# Side-chain replacements in an antibody Fv against a DUF305 domain-containing protein

The binder covers a mostly helical surface and an adjoining loop on its target, a DUF305 domain-containing protein from Alphaproteobacteria. Small alanine and glycine residues lie there among charged and nonpolar side chains. All structures and outcomes below are computed by a structure prediction model, with nothing measured in the laboratory.

Target sequence: MRSRMTLLMAIGLSVSTAAIAQTDGFASAMDAAMTRMHGAMMTGYSNDPDRDFARMMIPHHQGAIDMAEIELRYGKDERLRRLAQGIIVEQRQEIAVMQGILSEGGALPRHTGPTATGHPHHGDRS

Starting Fv: VH: EVKLVESGPELKKPGETVKISCKASGFTLTYYNMNWVKQAPGKGLKWMGWINTYVGLLTYADDFKGRFAFSLETSASTAYLQINNLKNEDTATYFCARGDYKDGGMDYWGQGTTLTVSS VL: DIVMTQAPATLSVTPGDRVSLSCRASQSVNKKLYWYQQKSHESPRLLLKKASEPESGIPSRFSGSGSGSDFTLTINSVEPEDVGMYYCQNLYLLPHTFGGGTKLEIK

Co-folded model of the target and the binder:
């Protein structure tokens, strides 16, 4: 009787601990991603709405990518996992477009290196 | 404990280059914007711009477009300010300061790096 | 560029006085107005966020008010340790301009 109760308690504790850890892991990761995205989006406004849009949407898209990666880490619904994979690919491409447009404007006279063309993004030649 | 530690004082001549470092500890560098602020002797604070460390996007105030370059070494938790072709007017204290992730306020500041540029 | 005008340039007070420091923006900055204190030979310290929210660890004698283009930092009962420079900063418009500062000194 004591052995059965001890075994059941040990099994119950393990399952409860694992379930709590998984919930904390996903929630903690999502909260961190949202906080990071919001902080990075607080860029301020200029007189150029097009450049403001790109400057704000680049970190917004990176936040969506980060959250999609969290779904791929913790999620089990294959339809949502496929959607997350699509979000990552599509929003990386949109980030590259916006980065390219910002570098053309000359509002930020700095050398960031050539933007890659026709390949996976190589524009990060810093 | 959140800390920003800048490199030591610099004495330079016009035309030279300086690179000031700002080492972060107690937080993840890519979770905050990294600001640079100039204070000439006896003068007020002047915002130079920032690095959006999450996406690597640089923003410079107009007066600091050209000779000034911000950069980031994530593996070393260090931000850098490089000033090329130094001028006497670059004599100042240069602060790094992180941007609060909730609203952008500069909640932690480096101790400042004093740069003297003289002939 | 947006101009941030602080007044007065210098404020000489007696400990215990209630004082008000003005910051005026040339364009609306909504509530994205931030206050910093800089003591002699020190780095600036964030005092108030979004015009009125105190940063963690800031004494309750510091308060802020305003929205749009007119902002006030109030020190309810000045202490000798409050001597220094006070700067406002805009975070709504680029560039994130600082005001010229107000020097607080004890008579």
């Amino acid at each position: 009787m004591r052995s059965r109760m001890t075994l059941l308690m040990a099994i119950g504790l393990s399952v409860s601990t694992a379930a709590i850890a998984q919930t904390d892991g996903f929630a903690s990761a999502m909260d961190a991603a949202m906080t990071r995205m919001h902080g990075a989006m607080m860029t301020g406004y200029s007189n150029d709405p097009d450049r403001d849009f790109a400057r704000m949407m680049i970190p917004h898209h990176q936040g969506a990518i980060d959250m999609a990666e969290i779904e791929l880490r913790y999620g089990k619904d294959e339809r949502l996992r496929r959607l997350a994979q699509g979000i990552i690919v599509e929003q990386r491409q949109e980030i590259a477009v916006m980065q390219g447009i910002l570098s053309e404007g000359g509002a930020l006279p700095r050398h960031t290196g050539p933007t890659a063309t026709g390949h996976p993004h190589h524009g990060d030649r810093s | 404990e959140v800390k920003l530690v800048e490199s030591g004082p610099e004495l330079k001549k016009p035309g030279e280059t300086v690179k000031i470092s700002c080492k972060a500890s107690g937080f993840t560098l890519t979770y905050y914007n990294m600001n640079w602020v100039k204070q000439a002797p006896g003068k007020g604070l002047k915002w130079m711009g920032w690095i959006n460390t999450y996406v690597g996007l640089l923003t410079y105030a107009d007066d600091f477009k050209g000779r000034f370059a911000f950069s980031l070494e994530t593996s070393a938790s260090t931000a850098y300010l490089q000033i090329n072709n130094l001028k006497n007017e670059d004599t100042a204290t240069y602060f790094c300061a992180r941007g609060d992730y909730k609203d952008g306020g500069m909640d932690y500041w480096g101790q400042g790096t004093t740069l003297t540029v003289s002939s | 560029d947006i101009v941030m005008t602080q007044a007065p340039a210098t404020l000489s007070v007696t400990p215990g006085d209630r004082v008000s420091l003005s910051c005026r923006a040339s364009q609306s900055v909504n509530k994205k107005l931030y206050w910093y204190q800089q003591k002699s030979h020190e780095s600036p310290r964030l005092l108030l966020k979004k015009a009125s929210e105190p940063e963690s660890g800031i004494p309750s004698r510091f308060s802020g008010s305003g929205s749009g283009s007119d902002f006030t930092l109030t020190i309810n009962s000045v202490e000798p340790e409050d001597v220094g420079m006070y700067y406002c900063q805009n975070l709504y418009l680029l560039p994130h301009t600082f005001g010229g500062g107000t020097k607080l000194e004890i008579k």

The prefixes H: and L: mark the binder's heavy and light chains, and unprefixed residues belong to the target. Numbering runs sequentially along each chain instead of following an antibody scheme.

Initially, CDR-H1 meets R36, CDR-H2 spans the helices bearing A40 and Q62, and CDR-H3 rests against T35 and G39. CDR-L3 pairs with the loop backbone at Y45. Each mutant is built from, and compared with, the incumbent, the best design so far.

## 1. Replacements at H:33, H:54, H:58 and L:92

This mutant combines N to I at position H:33, Y to F at H:54, L to I at H:58 and Y to R at L:92. Predicted affinity decreases, and the starting design remains the incumbent.

Lacking the hydroxyl, H:F54 keeps much of the ring's packing but loses the hydrogen bonds to D66 and the Q62 and G63 backbone. L:R92 retains its backbone bond to Y45 without the tyrosine's packing. H:I33 only grazes G39, and H:I58 makes no lasting contact. The hydroxyl's removal plausibly contributes, although no replacement is isolated.

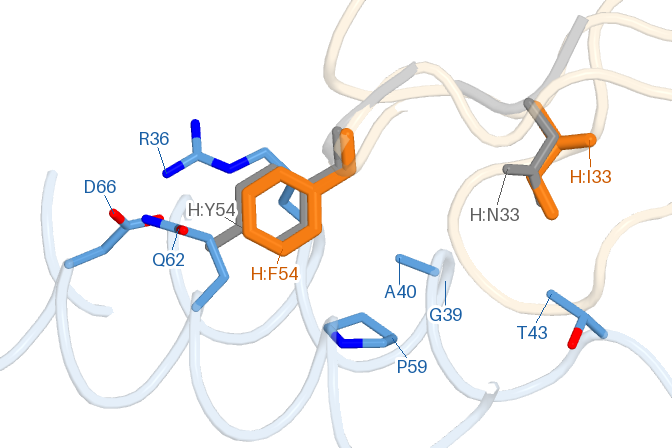
Y to F at H:54 and N to I at H:33, with old side chains gray, new ones orange and target residues, including G39, Q62 and D66, blue. Here and below, any dashes link polar atoms that lie close in one sampled model; the description keeps to bonds found in a majority of the models.

## 2. Replacement at H:52

With N to G at position H:52, predicted affinity is lower, so the mutant is discarded.

The asparagine lies against A40 and hydrogen-bonds to its backbone, whereas glycine does neither. As the binder shifts, H:T30 loses its bonds to R36 and H:Y54 its packing against P59. Removing the side chain may leave a gap or loosen CDR-H2.

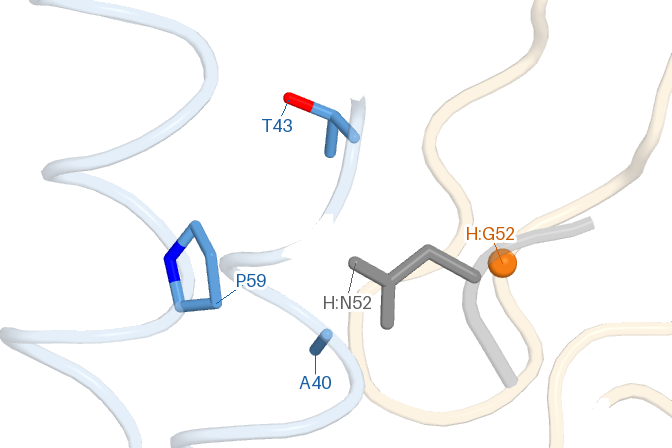
N to G at H:52, with A40, T43 and P59.

## 3. Replacement at H:54

Replacing Y with A at position H:54 decreases predicted affinity sharply, and the tyrosine stays.

Tyrosine bridges two helices, contacting R36 and A40 on one and P59, Q62, G63 and D66 on the other. Alanine reaches only R36, and the H:T30 bonds also disappear. A large ring with a polar tip appears well suited to this site.

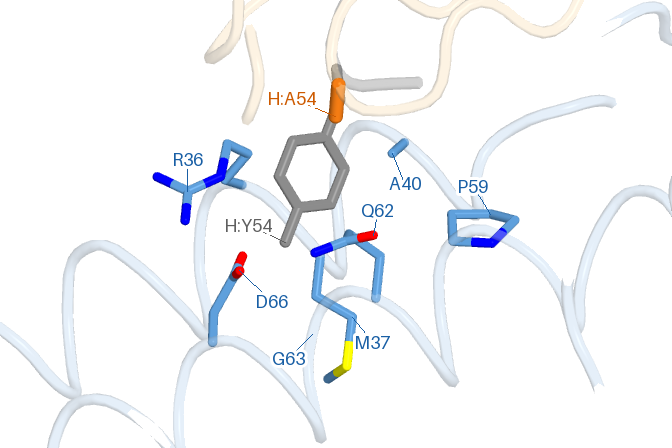
Y to A at H:54, with R36, A40, P59, Q62 and D66.

## 4. Replacement at H:31

Y to F at position H:31 leaves predicted affinity about the same and is not carried forward.

Phenylalanine preserves the packing against R36 and adds A32, while neighboring H:T30 loses its backbone bond to R36. The hydroxyl at H:31 seems dispensable.

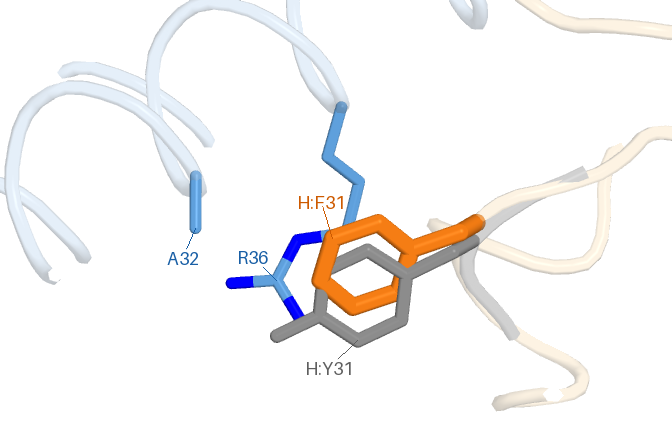
Y to F at H:31, beside A32 and R36.

## 5. Replacements at H:31, H:52, L:92 and L:93

The replacements are Y to T at position H:31, N to L at H:52, Y to D at L:92 and L to F at L:93. Predicted affinity is lower, and the incumbent stands.

Two aromatic contacts vanish: H:T31 no longer rests on R36, and L:D92 holds Y45 only through the backbone. H:L52 touches A40 without the former hydrogen bond, while L:F93 extends from Y45 to S46 and N47. The lost ring packing may outweigh these additions, but the individual effects cannot be separated.

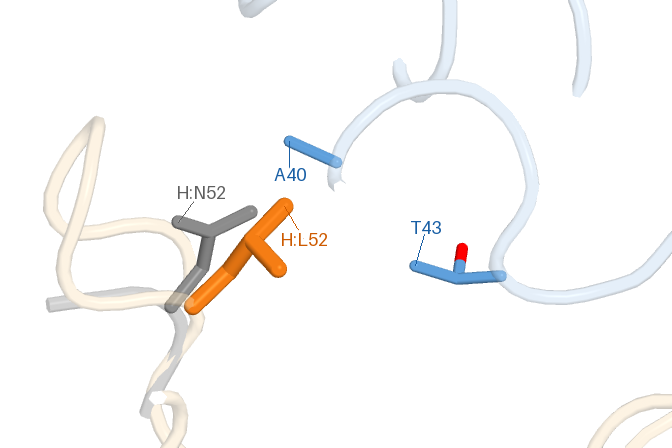
N to L at H:52 near A40 and T43, with the old binder laid onto the new pose.

## 6. Replacements at H:58, H:101, H:103 and L:91

Together, L to I at position H:58, Y to F at H:101, D to S at H:103 and L to I at L:91 leave predicted affinity essentially unchanged. None is retained.

The H:101 ring stays on G39 and trades T35 for R36 and A40, perhaps an even exchange. The other replaced residues have little or no target contact before or after.

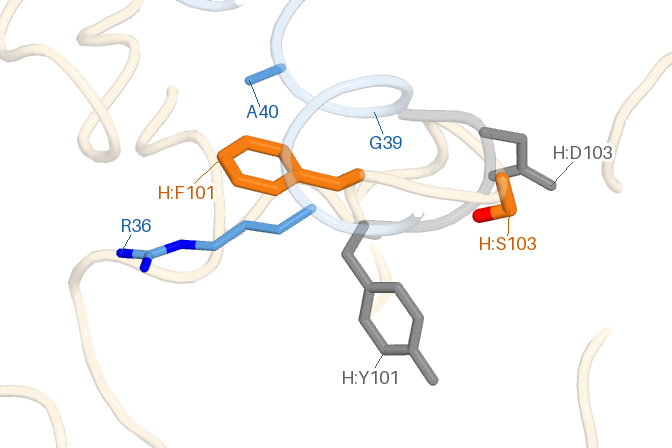
Y to F at H:101 and D to S at H:103, with R36, G39 and A40 and the old binder overlaid on the new pose.

## 7. Replacement at L:93

After L to N at position L:93, predicted affinity is similar, and the incumbent is kept.

Leucine lies against Y45, which asparagine merely brushes. Meanwhile, L:L94 gains T43, and H:Y101 moves from T35 toward R36 and A40. Either the leucine's packing matters little or these adjustments compensate.

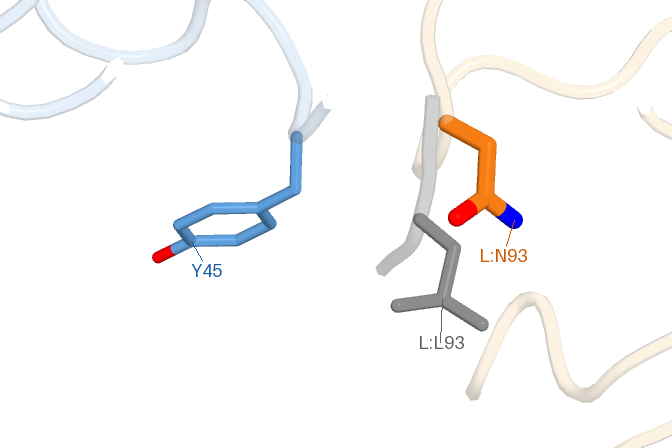
L to N at L:93, beside Y45.

## 8. Replacement at H:30

T to D at position H:30 makes no appreciable difference to predicted affinity, so threonine remains.

A salt bridge to R36 takes the place of threonine's hydrogen bonds. The charges are complementary, but the cost of stripping water from them may cancel any benefit.

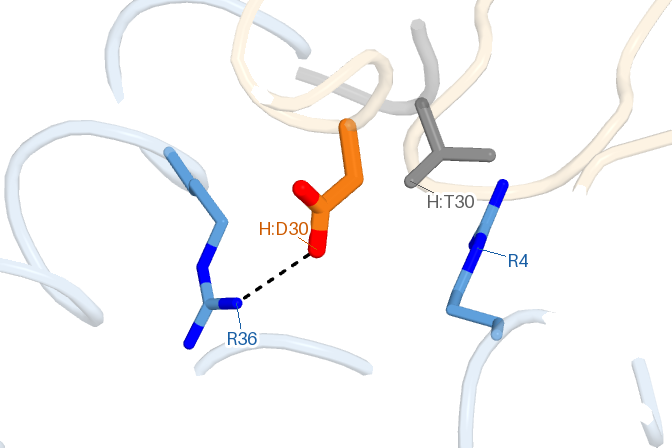
T to D at H:30, with R4 and R36.

## 9. Replacement at H:103

With D to L at position H:103, predicted affinity holds steady, and the mutant is set aside.

Aspartate has no persistent target partner, whereas leucine settles against M42. This nonpolar pairing is chemically reasonable, yet it apparently adds little.

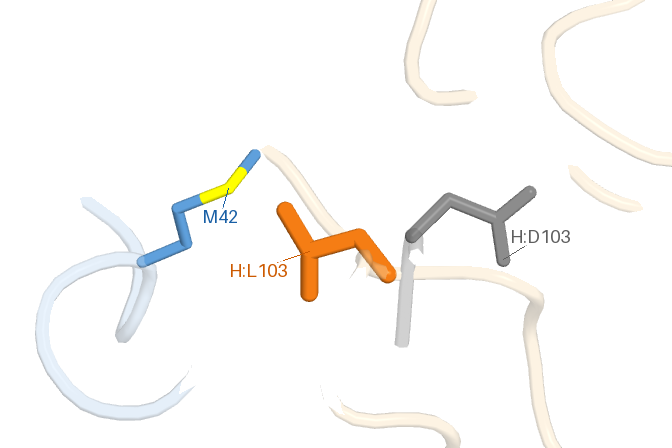
D to L at H:103 near M42, with the old binder superimposed on the new pose.

## 10. Replacement at L:93

For L to I at position L:93, predicted affinity is comparable to that of the incumbent, which is retained.

Isoleucine only skims Y45, and H:Y101 exchanges T35 for A40. Since both a polar and a nonpolar replacement are tolerated, close packing at L:93 seems optional.

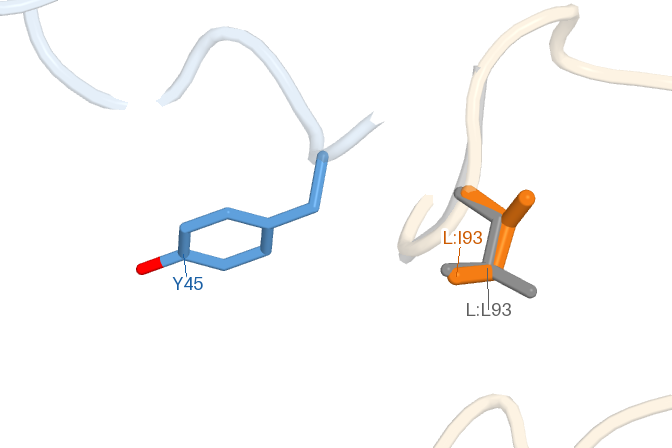
L to I at L:93 near Y45, with the old binder placed on the new pose.

## 11. Replacement at L:32

K to S at position L:32 leaves predicted affinity roughly level and is not adopted.

This CDR-L1 lysine makes only glancing contact with M42, and serine has no stable contact, so there is probably little to lose.

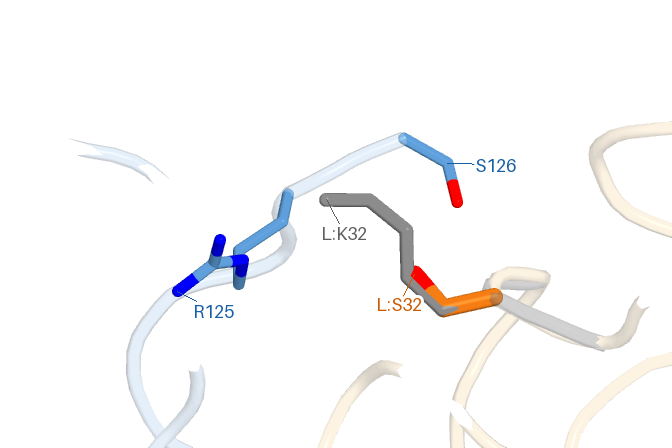
K to S at L:32, with R125 and S126 and the old binder overlaid on the new pose.

## 12. Replacements at H:31, H:58, H:59 and H:101

This mutant carries Y to W at position H:31, L to D at H:58, T to H at H:59 and Y to T at H:101. Predicted affinity increases, and all four replacements pass into the new incumbent.

The broader H:W31 ring covers A32 as well as R36. H:T101 gives up tyrosine's packing for light contact with T35, H38, G39 and M42. H:D58 has no steady partner, and H:H59, like the threonine before it, scarcely reaches R55, although H:W50 now leans on that arginine. More extensive tryptophan packing may explain the gain, but no single replacement can be credited.

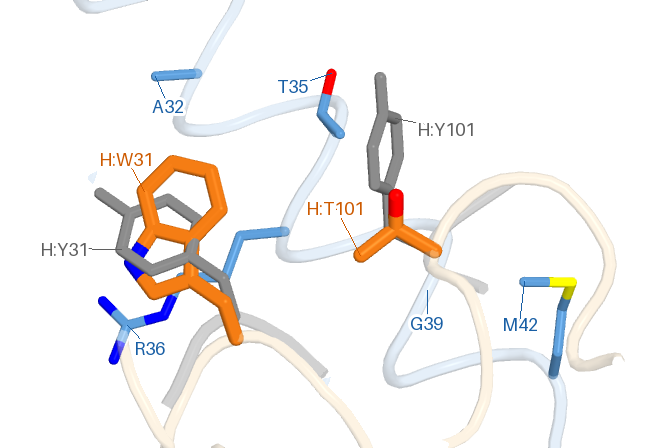
Y to T at H:101 and Y to W at H:31, with A32, T35, R36, G39 and M42.

## 13. Replacements at H:53, H:55, H:56 and L:94

When T to L at position H:53, V to Q at H:55, G to Q at H:56 and L to T at L:94 are combined, predicted affinity is much lower. Mutant 12 remains the incumbent.

H:V55 nestles against I58, P59 and Q62, whereas the longer, polar glutamine only grazes I58 and Q99. L:T94 keeps the backbone bond to Y45 but packs against S46 instead of G44. Elsewhere, H:T30 loses its bonds to R36 and H:W50 its packing against R55. Positions H:53 and H:56 still lack steady contacts, though their replacements could distort CDR-H2. Lost valine packing is one plausible cause among several.

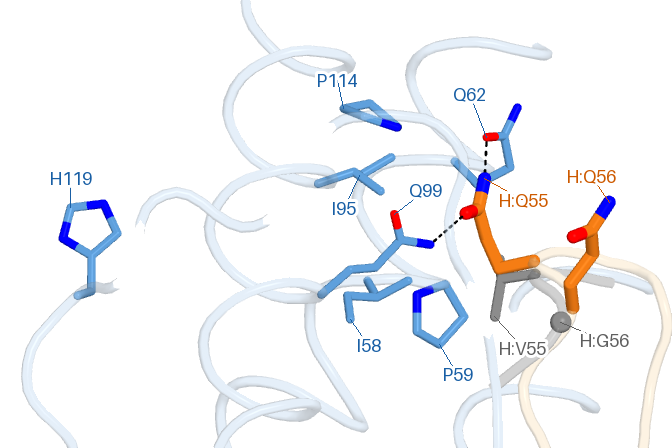
V to Q at H:55 and G to Q at H:56, with I58, P59, Q62 and Q99.

## 14. Replacement at H:52

With N to L at position H:52 alone, predicted affinity is higher, and this mutant becomes the incumbent.

Leucine forfeits the hydrogen bond to the A40 backbone and rests against T43. In the shifted pose, H:N33 and H:W50 bond to the backbone of G39 and T43, respectively, and H:W31 reaches T35. These gains seem to outweigh losing the H:T30 bonds to R36 and the H:Y54 packing against P59. Glycine incurs the same losses in mutant 2 without the gains, suggesting that nonpolar bulk helps. Mutant 5 also contains this leucine, so its benefit may be masked there or depend on the replacements from mutant 12.

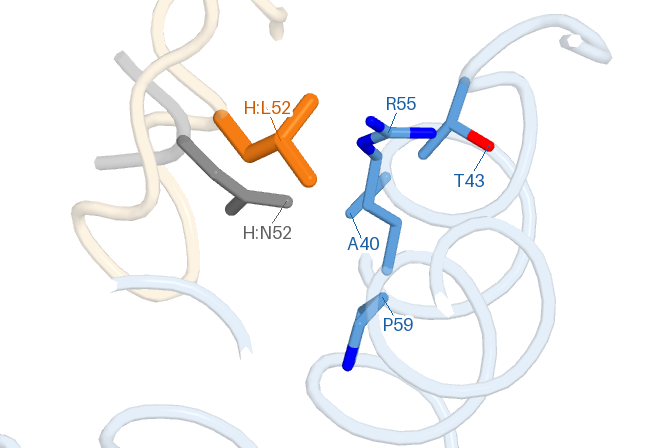
N to L at H:52, with A40, T43, R55 and P59.

## Final design and target preferences

Mutant 14 is the best design overall, with a confidently modelled interface and much higher predicted affinity than the start. It carries H:W31, H:L52, H:D58, H:H59 and H:T101.

Final Fv: VH: EVKLVESGPELKKPGETVKISCKASGFTLTWYNMNWVKQAPGKGLKWMGWILTYVGLDHYADDFKGRFAFSLETSASTAYLQINNLKNEDTATYFCARGDTKDGGMDYWGQGTTLTVSS VL: DIVMTQAPATLSVTPGDRVSLSCRASQSVNKKLYWYQQKSHESPRLLLKKASEPESGIPSRFSGSGSGSDFTLTINSVEPEDVGMYYCQNLYLLPHTFGGGTKLEIK

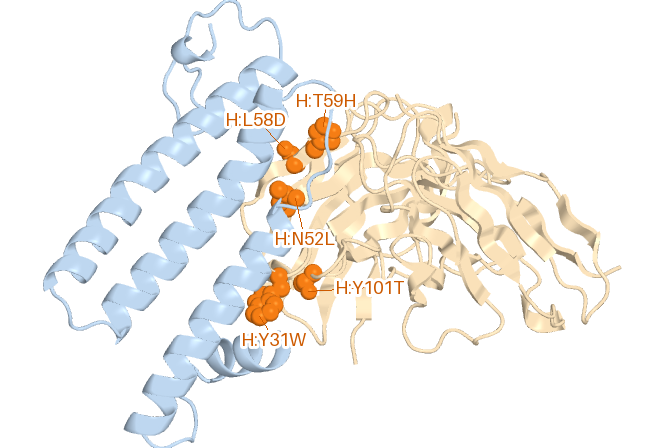
The whole final complex, with the target pale blue, the binder pale orange and side chains that differ from the start as orange spheres.

The predictions favor an interface centered on CDR-H2. The clearest preference is for tyrosine at H:54, with its ring between the helices and its hydroxyl near Q62, G63 and D66. Leucine at H:52 suits T43 in the final background, and a compact nonpolar H:55 probably suits I58 and P59. An aromatic residue at H:31 also appears favorable over R36.

H:N33, H:W50, H:L57, L:Y92 and L:L94 supply further packing or bonds to the target backbone, although none is tested alone. Positions H:30, H:103, L:32 and L:93 tolerate the replacements tried, and an added salt bridge or nonpolar contact need not raise predicted affinity.

The predictions disfavor trimming H:54 to alanine or H:52 to glycine. Less certainly, because the evidence comes from combined replacements, they also disfavor removing the H:54 hydroxyl, losing the rings at H:31 and L:92, or placing long polar side chains at H:55 and H:56.